The target is a predicted transcriptional regulator from Pseudomonadota, or possibly one domain of it.

Target sequence: MLDNEFDPEGFEKALSLIKSMDNRNRLFILCLLCDGERTVTEMAEAAELSLSAMSQHLSVLRQADLVETEKYQQSVTYRLKGNEVKQMIALLKKLYCDSAAK

Starting nanobody, numbered sequentially along the chain: QVQLVETGGGLVQPGGSLRLSCTASGYGGFLVALNWVRQAPGKGLEWLSGINGFRGRIYYVDSVKGRFTISRDNAKNTLYLQMNSLQPDDTAVYFCARSLAVRRPDDRTYWGQGTQVTVSS

The two are predicted to dock like this:
């Protein structure tokens, strides 16, 4: 059992975030959104996925409360909600992607 | 912060070969797309080839398939274009470009300075 550094509600939120990131496409989407807002089309083109497949992944991220949308006229963009994903991605990059680790 | 530097251009006879290199610095993420684009004298930009960083898929415009080969050395953060069977109409400035997706440049594209390739007898 972990020591007392997680309360039960915090543990469940952490698990939910991890489950949402447990997919190659969703992790990539979250990385894209760390650099700013993107449309569904932009993300689908970058990931080389259909709009339908991209929309399904985005639905999972919305249900996990990790992303939010903004509609302006006919354009819909996605952005990260809160800072938790940015901090997690930054940690993963520090651990696995820094030049010193290679 | 992204900097792209192309090398390997020069003068070559028809039928000859050249290998272009593009070294990226500042942001070397393999999650971005890297492209080769050329501009012949007095012409617009022509996209030639690209690699999607996330999928690793490679694309070519039909006119260079079989003659040009794109490749990447992730350890050196370097993109290559092997050009074989060069003809005078391949004469152009060749650019390396970093974009979100493979294909034509958009407003988020970073460009190198270009390297001149001249095919002449």
């Amino acid at each position: 059992m972990l020591d007392n550094e997680f309360d039960p509600e915090g543990f469940e939120k952490a698990l939910s975030l991890i489950k949402s990131m447990d997919n190659r496409n969703r992790l990539f989407i979250l990385c894209l959104l760390c650099d700013g807002e993107r449309t569904v089309t932009e993300m689908a083109e970058a990931a080389e996925l259909s709009l339908s497949a991209m929309s399904q992944h985005l639905s999972v991220l919305r249900q996990a409360d990790l992303v939010e949308t903004e509609k302006y006229q006919q354009s819909v963009t996605y952005r990260l909600k809160g800072n938790e994903v940015k901090q997690m991605i930054a940690l993963l990059k520090k651990l696995y992607c820094d030049s010193a680790a290679k | 912060q992204v900097q792209l530097v192309e090398t390997g251009g020069g003068l070559v006879q028809p039928g000859g070969s050249l290998r272009l290199s593009c070294t990226a610095s500042g942001y070397g993420g393999f999650l971005v797309a890297l492209n080769w684009v050329r501009q012949a004298p007095g012409k617009g930009l022509e996209w030639l080839s690209g690699i999607n960083g996330f999928r690793g898929r490679i694309y070519y415009v039909d006119s260079v398939k079989g003659r040009f080969t794109i490749s990447r050395d992730n350890a050196k953060n370097t993109l290559y274009l092997q050009m074989n069977s060069l003809q005078p109409d391949d004469t152009a400035v060749y650019f390396c470009a970093r974009s979100l997706a493979v294909r034509r440049p958009d407003d988020r594209t970073y460009w190198g300075q270009g390297t001149q390739v001249t095919v002449s007898s």

All structures and binding outcomes here are computed predictions, not measurements.

Round 1 makes the change Leu100→Gly in the binder's CDR3, and the predicted verdict is destabilizing for binding. Leu100 rests against Ala46 on a target helix, whereas glycine hardly reaches that residue. Removing the side chain probably costs a useful hydrophobic contact and may also loosen the loop. The starting design remains the current lead.

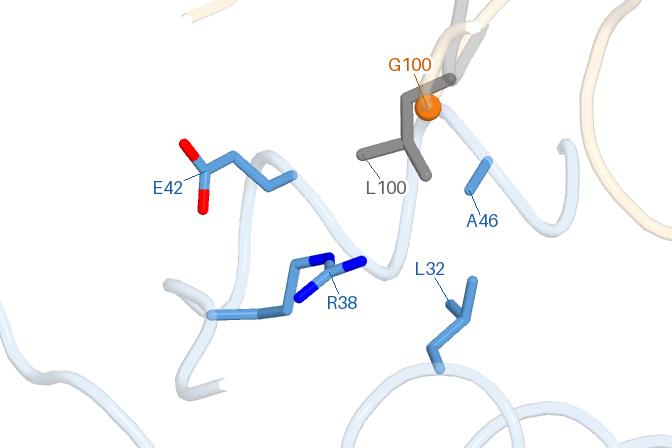
Leu100→Gly, with the old side chain in gray, the new residue in orange and the target's Leu32, Arg38, Glu42 and Ala46 in blue. Each close-up shows one of several predicted models, with close polar atoms joined by dashes; the text counts only contacts that most of the models share.

In round 2, adding Arg108→Glu to CDR3 is expected to make binding no different. Arg108 lies against the target's Arg38, putting positive charges side by side, and glutamate turns this pairing into a salt bridge. That looks favorable, but charge pairs open to water often contribute little, which may be the case here. The change is not kept.

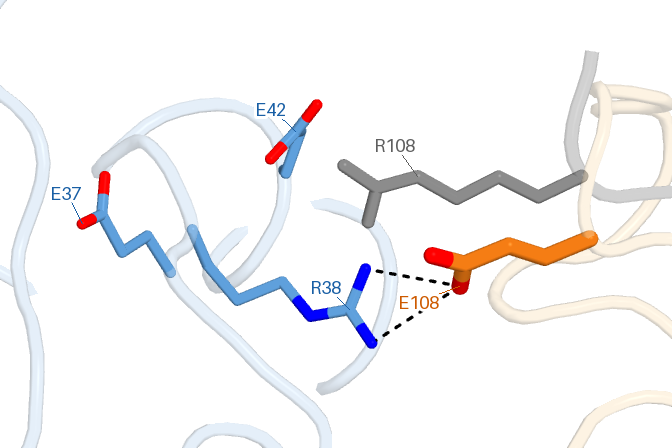
Arg108→Glu beside the target's Glu37, Arg38 and Glu42.

Assuming the binder acquires Phe54→Val in CDR2, as in round 3, the modelled complex is less stable. Valine still touches the target's Arg24, Phe28 and Ala47, but the hydrogen bond from its backbone to Arg24 is gone. The binder's Arg55 also draws away from target Arg24 and stops packing against Glu48. A new salt bridge from binder Arg98 to target Asp35 apparently cannot compensate, and Phe54 stays.

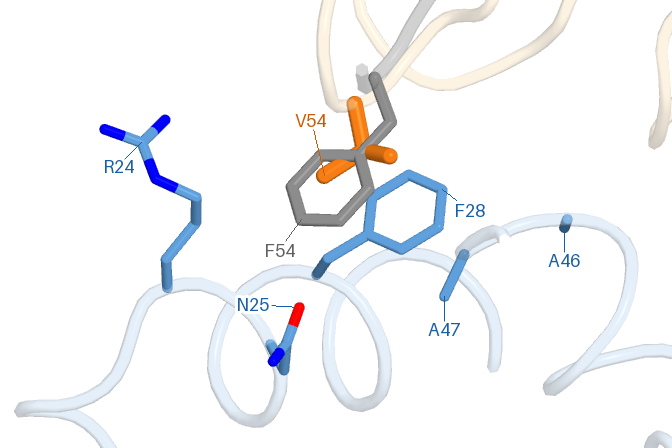
Phe54→Val among the target's Arg24, Phe28 and Ala47.

Asn52→Leu, the CDR2 change in round 4, is likely a setback for predicted binding. Asn52 hydrogen-bonds to the target's Ala46 backbone and to Glu48, against which it also packs. Leucine is similar in size, but its side chain cannot form such bonds. The variant has no reliable bound structure, so their loss is only an inferred cause. Asn52 is retained.

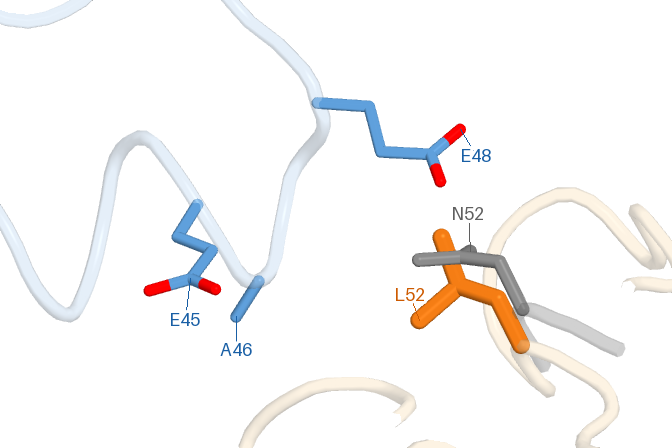
Asn52→Leu next to the target's Glu45, Ala46 and Glu48.

Round 5 tests Arg55→Phe in CDR2, and the predicted verdict is strongly destabilizing. Although close to the target's positive Arg24, Arg55 hydrogen-bonds to Asn25 and the Ala47 backbone and leans on Glu48. With phenylalanine, the binder cannot be placed with confidence. A rigid, nonpolar ring plausibly fits badly among these polar groups, and the change is dropped.

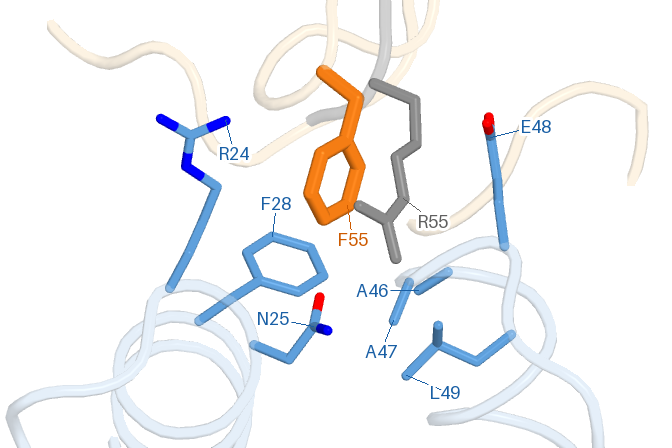
Arg55→Phe with target residues including Arg24, Asn25, Ala47 and Glu48.

In round 6, adding Arg108→Ser to CDR3 should leave predicted binding about the same. Serine gives up both the packing against the target's Arg38 and the closeness of like charges, and finds no lasting partner. Either these effects cancel or neither matters much. The starting design is still the current lead.

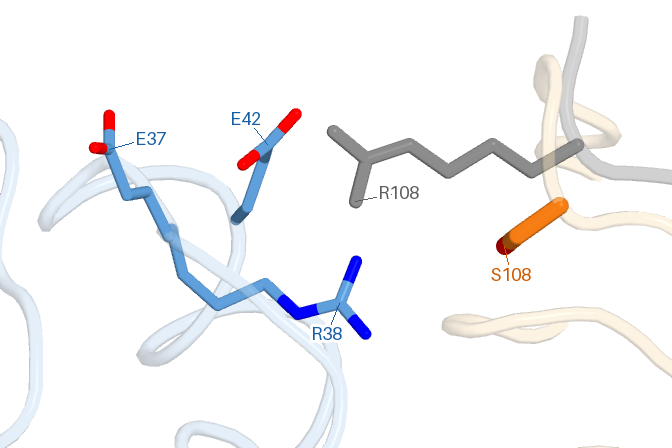
Arg108→Ser shown with the target's Glu37, Arg38 and Glu42.

If the binder acquires Phe54→Trp in round 7, the complex is predicted to be less stable. Tryptophan covers the same target residues, Arg24, Phe28 and Ala47, yet loses the backbone hydrogen bond to Arg24, and the binder's Arg55 again ends up farther from that residue. Since a smaller and a larger side chain both lose the bond, phenylalanine may be the size that seats this part of CDR2. It is kept.

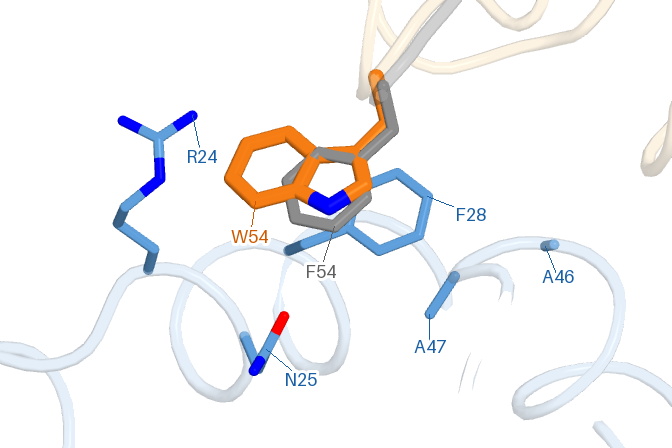
Phe54→Trp among the target's Arg24, Phe28 and Ala47.

Arg55→Thr, in round 8, is likely an improvement in predicted binding. Threonine gives up arginine's hydrogen bonds to the target's Asn25 and Ala47 backbone, and instead bonds to Glu48 while still packing against it. It also removes a positive charge from beside target Arg24. A small, neutral, polar side chain thus seems to suit this spot, even though the binder's Leu100 slips off target Ala46. This variant becomes the current lead.

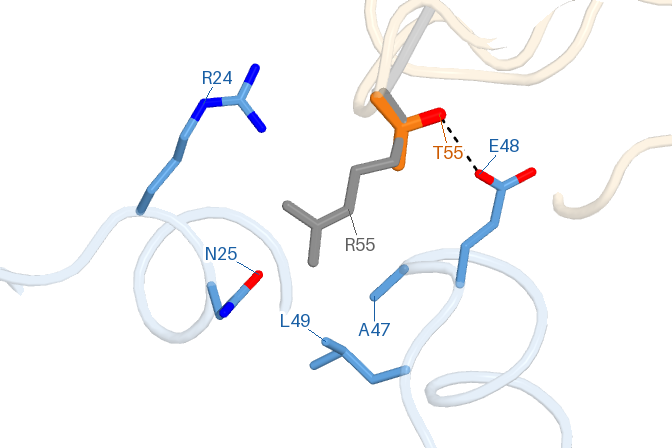
Arg55→Thr near the target's Arg24, Asn25, Ala47 and Glu48.

Round 9 introduces Gly26→Phe in CDR1, and the computed verdict is neutral for binding. Neither residue has a persistent contact with the target, so the added ring appears to have nothing to grip. The binder's Leu100 settles back onto target Ala46 without evident benefit. The current lead keeps Gly26.

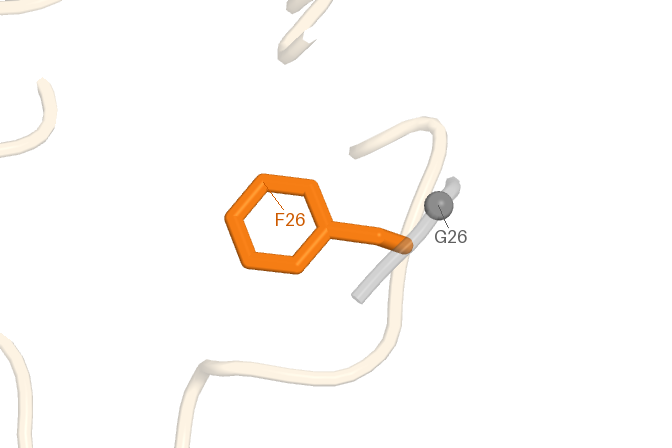
Gly26→Phe, with no target residue near enough to draw.

In round 10, adding Arg108→Lys is expected to make little difference to binding. In the current lead, Arg108 hydrogen-bonds to the backbone of the target's Asp35 as well as lying against Arg38. Lysine keeps the packing and the like-charge pairing but loses that bond, which suggests the bond is worth little. The change is set aside.

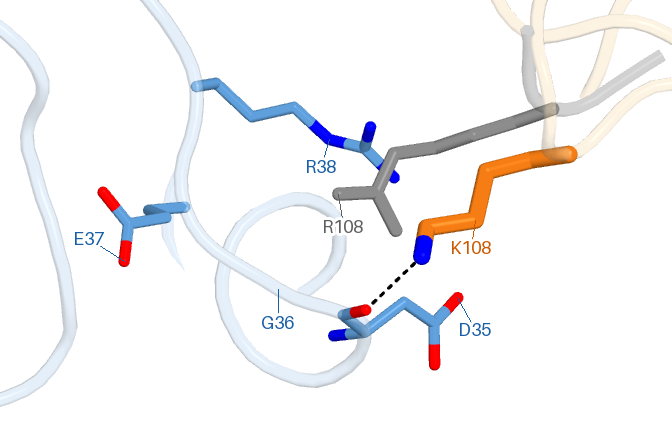
Arg108→Lys alongside the target's Asp35, Gly36, Glu37 and Arg38.

Assuming the binder acquires Phe54→Val in round 11, now next to Thr55, the modelled complex is far less stable. Here Phe54 nestles against the target's Arg24, Asn25, Phe28 and Ala47, with its backbone bonded to Arg24. The valine variant yields no trustworthy arrangement to inspect. The penalty is larger than in round 3, perhaps because the loop depends more on the ring once Arg55 is gone. The current lead stands.

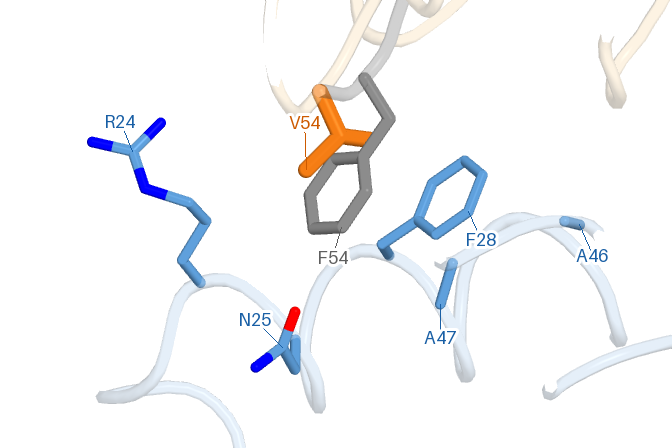
Phe54→Val with the target's Arg24, Asn25, Phe28 and Ala47.

Phe30→Ile, the CDR1 change in round 12, is a predicted improvement. Phe30 touches the target's Cys97, whereas isoleucine sits on a helical patch formed by the target's Phe28, Cys31 and Leu32. The binder's Val32 also takes over from its Leu31 against target Phe28. The compact, branched side chain probably lets the loop fit this hydrophobic surface more closely. Ile30 joins Thr55 in the current lead.

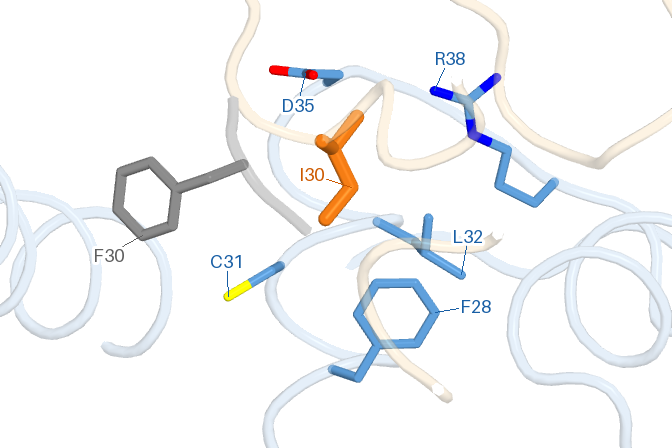
Phe30→Ile, with the old binder laid onto the new pose, near the target's Phe28, Cys31, Leu32 and Asp35.

Round 13 tries Arg104→Ser in CDR3, and the predicted verdict is neutral. Arg104 has no regular partner on the target, and serine only grazes Glu45. Elsewhere, the binder's Tyr27 loses its packing against target Lys93. Neither difference seems to matter much, and the change is not carried forward.

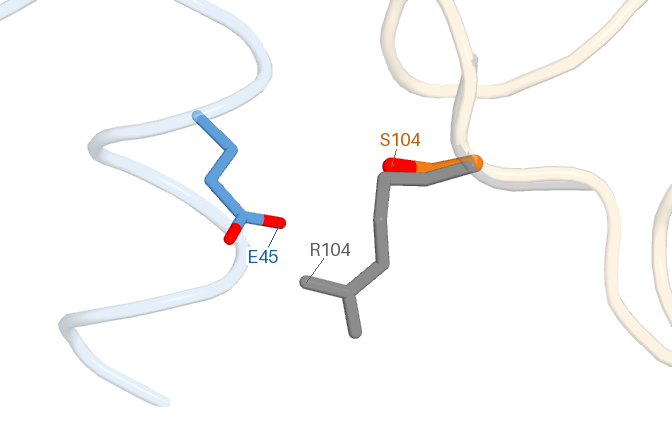
Arg104→Ser near the target's Glu45.

In round 14, adding Arg108→His should leave computed binding much as it is. Histidine, shorter and mostly uncharged, eases the like-charge pairing with the target's Arg38 but makes only a glancing contact there, while the binder's Arg104 comes to rest on target Glu45. Glutamate, serine, lysine and histidine all fare alike, so position 108 appears to contribute little. The current lead is unchanged.

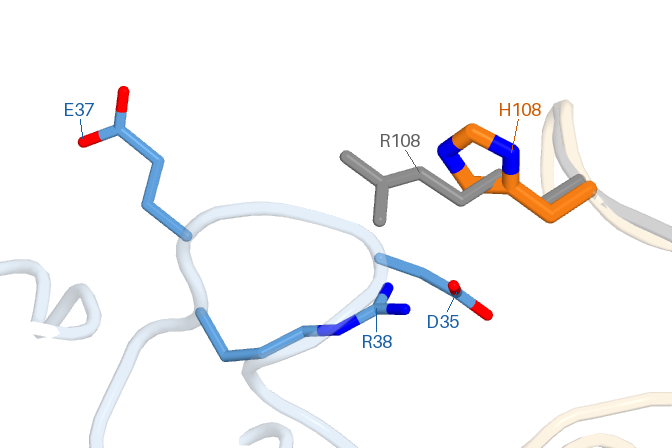
Arg108→His beside the target's Asp35, Glu37 and Arg38.

If the binder acquires Ala33→Gly in CDR1, as in round 15, the complex is predicted to be more stable. Neither residue steadily touches the target, so direct contacts do not explain the gain. The neighboring Val32 now reaches target Ala46, while binder Tyr27 leaves target Lys93. Glycine may give the loop the room or backbone freedom to place Val32 better. The current lead takes on Gly33.

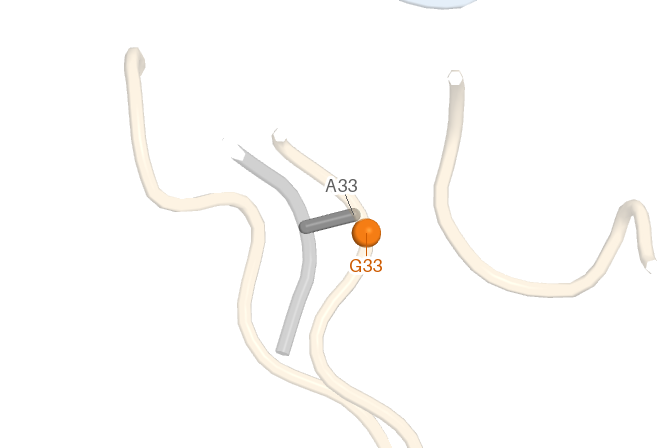
Ala33→Gly, with no target residue close enough to appear.

Arg104→Ser, made in round 16 with Gly33 present, is likely a wash for predicted binding. As before, arginine holds no steady contact and serine merely brushes the target's Glu45, consistent with a position at the fringe of the interface. Arg104 stays.

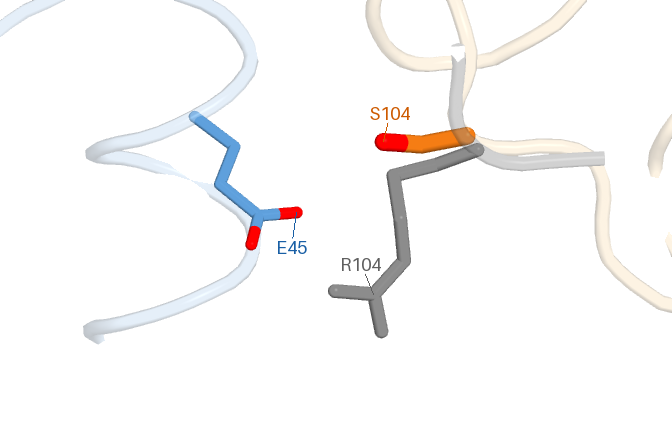
Arg104→Ser shown with the target's Glu45.

The best design overall carries Phe30→Ile, Ala33→Gly and Arg55→Thr, and is predicted to bind far better than the starting nanobody.

Final sequence: QVQLVETGGGLVQPGGSLRLSCTASGYGGILVGLNWVRQAPGKGLEWLSGINGFTGRIYYVDSVKGRFTISRDNAKNTLYLQMNSLQPDDTAVYFCARSLAVRRPDDRTYWGQGTQVTVSS

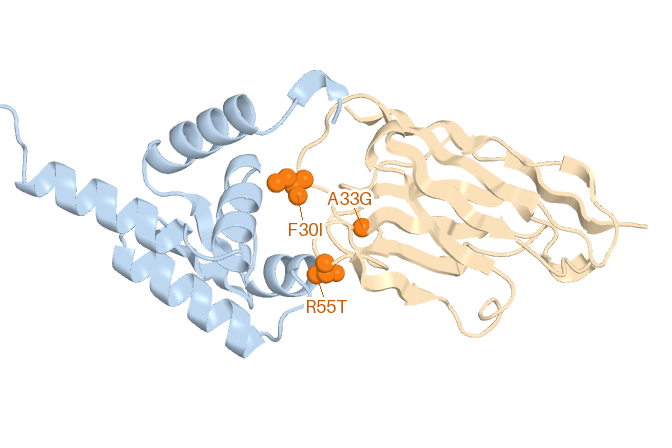
The whole final complex, with the target in pale blue, the binder in pale orange and the side chains that differ from the start as orange spheres.

Against this target, the predictions favor a CDR2 that surrounds the target's Glu48 with polar partners: hydrogen bonds from Asn52, Thr55 and Tyr59, and a salt bridge from Arg57. Position 55 does best with the small, uncharged threonine. Position 54 favors phenylalanine, which lies against the target's Arg24, Phe28 and Ala47 while its backbone bonds to Arg24.

In CDR1, they favor branched hydrophobic side chains, with Ile30 on the target's Phe28, Cys31 and Leu32, and Val32 on its Phe28 and Ala46, followed by glycine at position 33. Tyr27 and the Ile30 backbone add hydrogen bonds to target Asp35. In CDR3, Leu100 supplies nonpolar bulk against the target's Glu42 and Ala46, and Ala101 meets its Glu45.

The changes to avoid, by these predictions, are nonpolar replacements such as leucine at binder position 52 or phenylalanine at 55, valine or tryptophan at 54, and glycine at 100. Binder positions 26, 104 and 108 are indifferent to the changes tried. Although Arg108 pairs with target Glu42 in the final complex, removing or reversing its charge in earlier designs brings no predicted gain.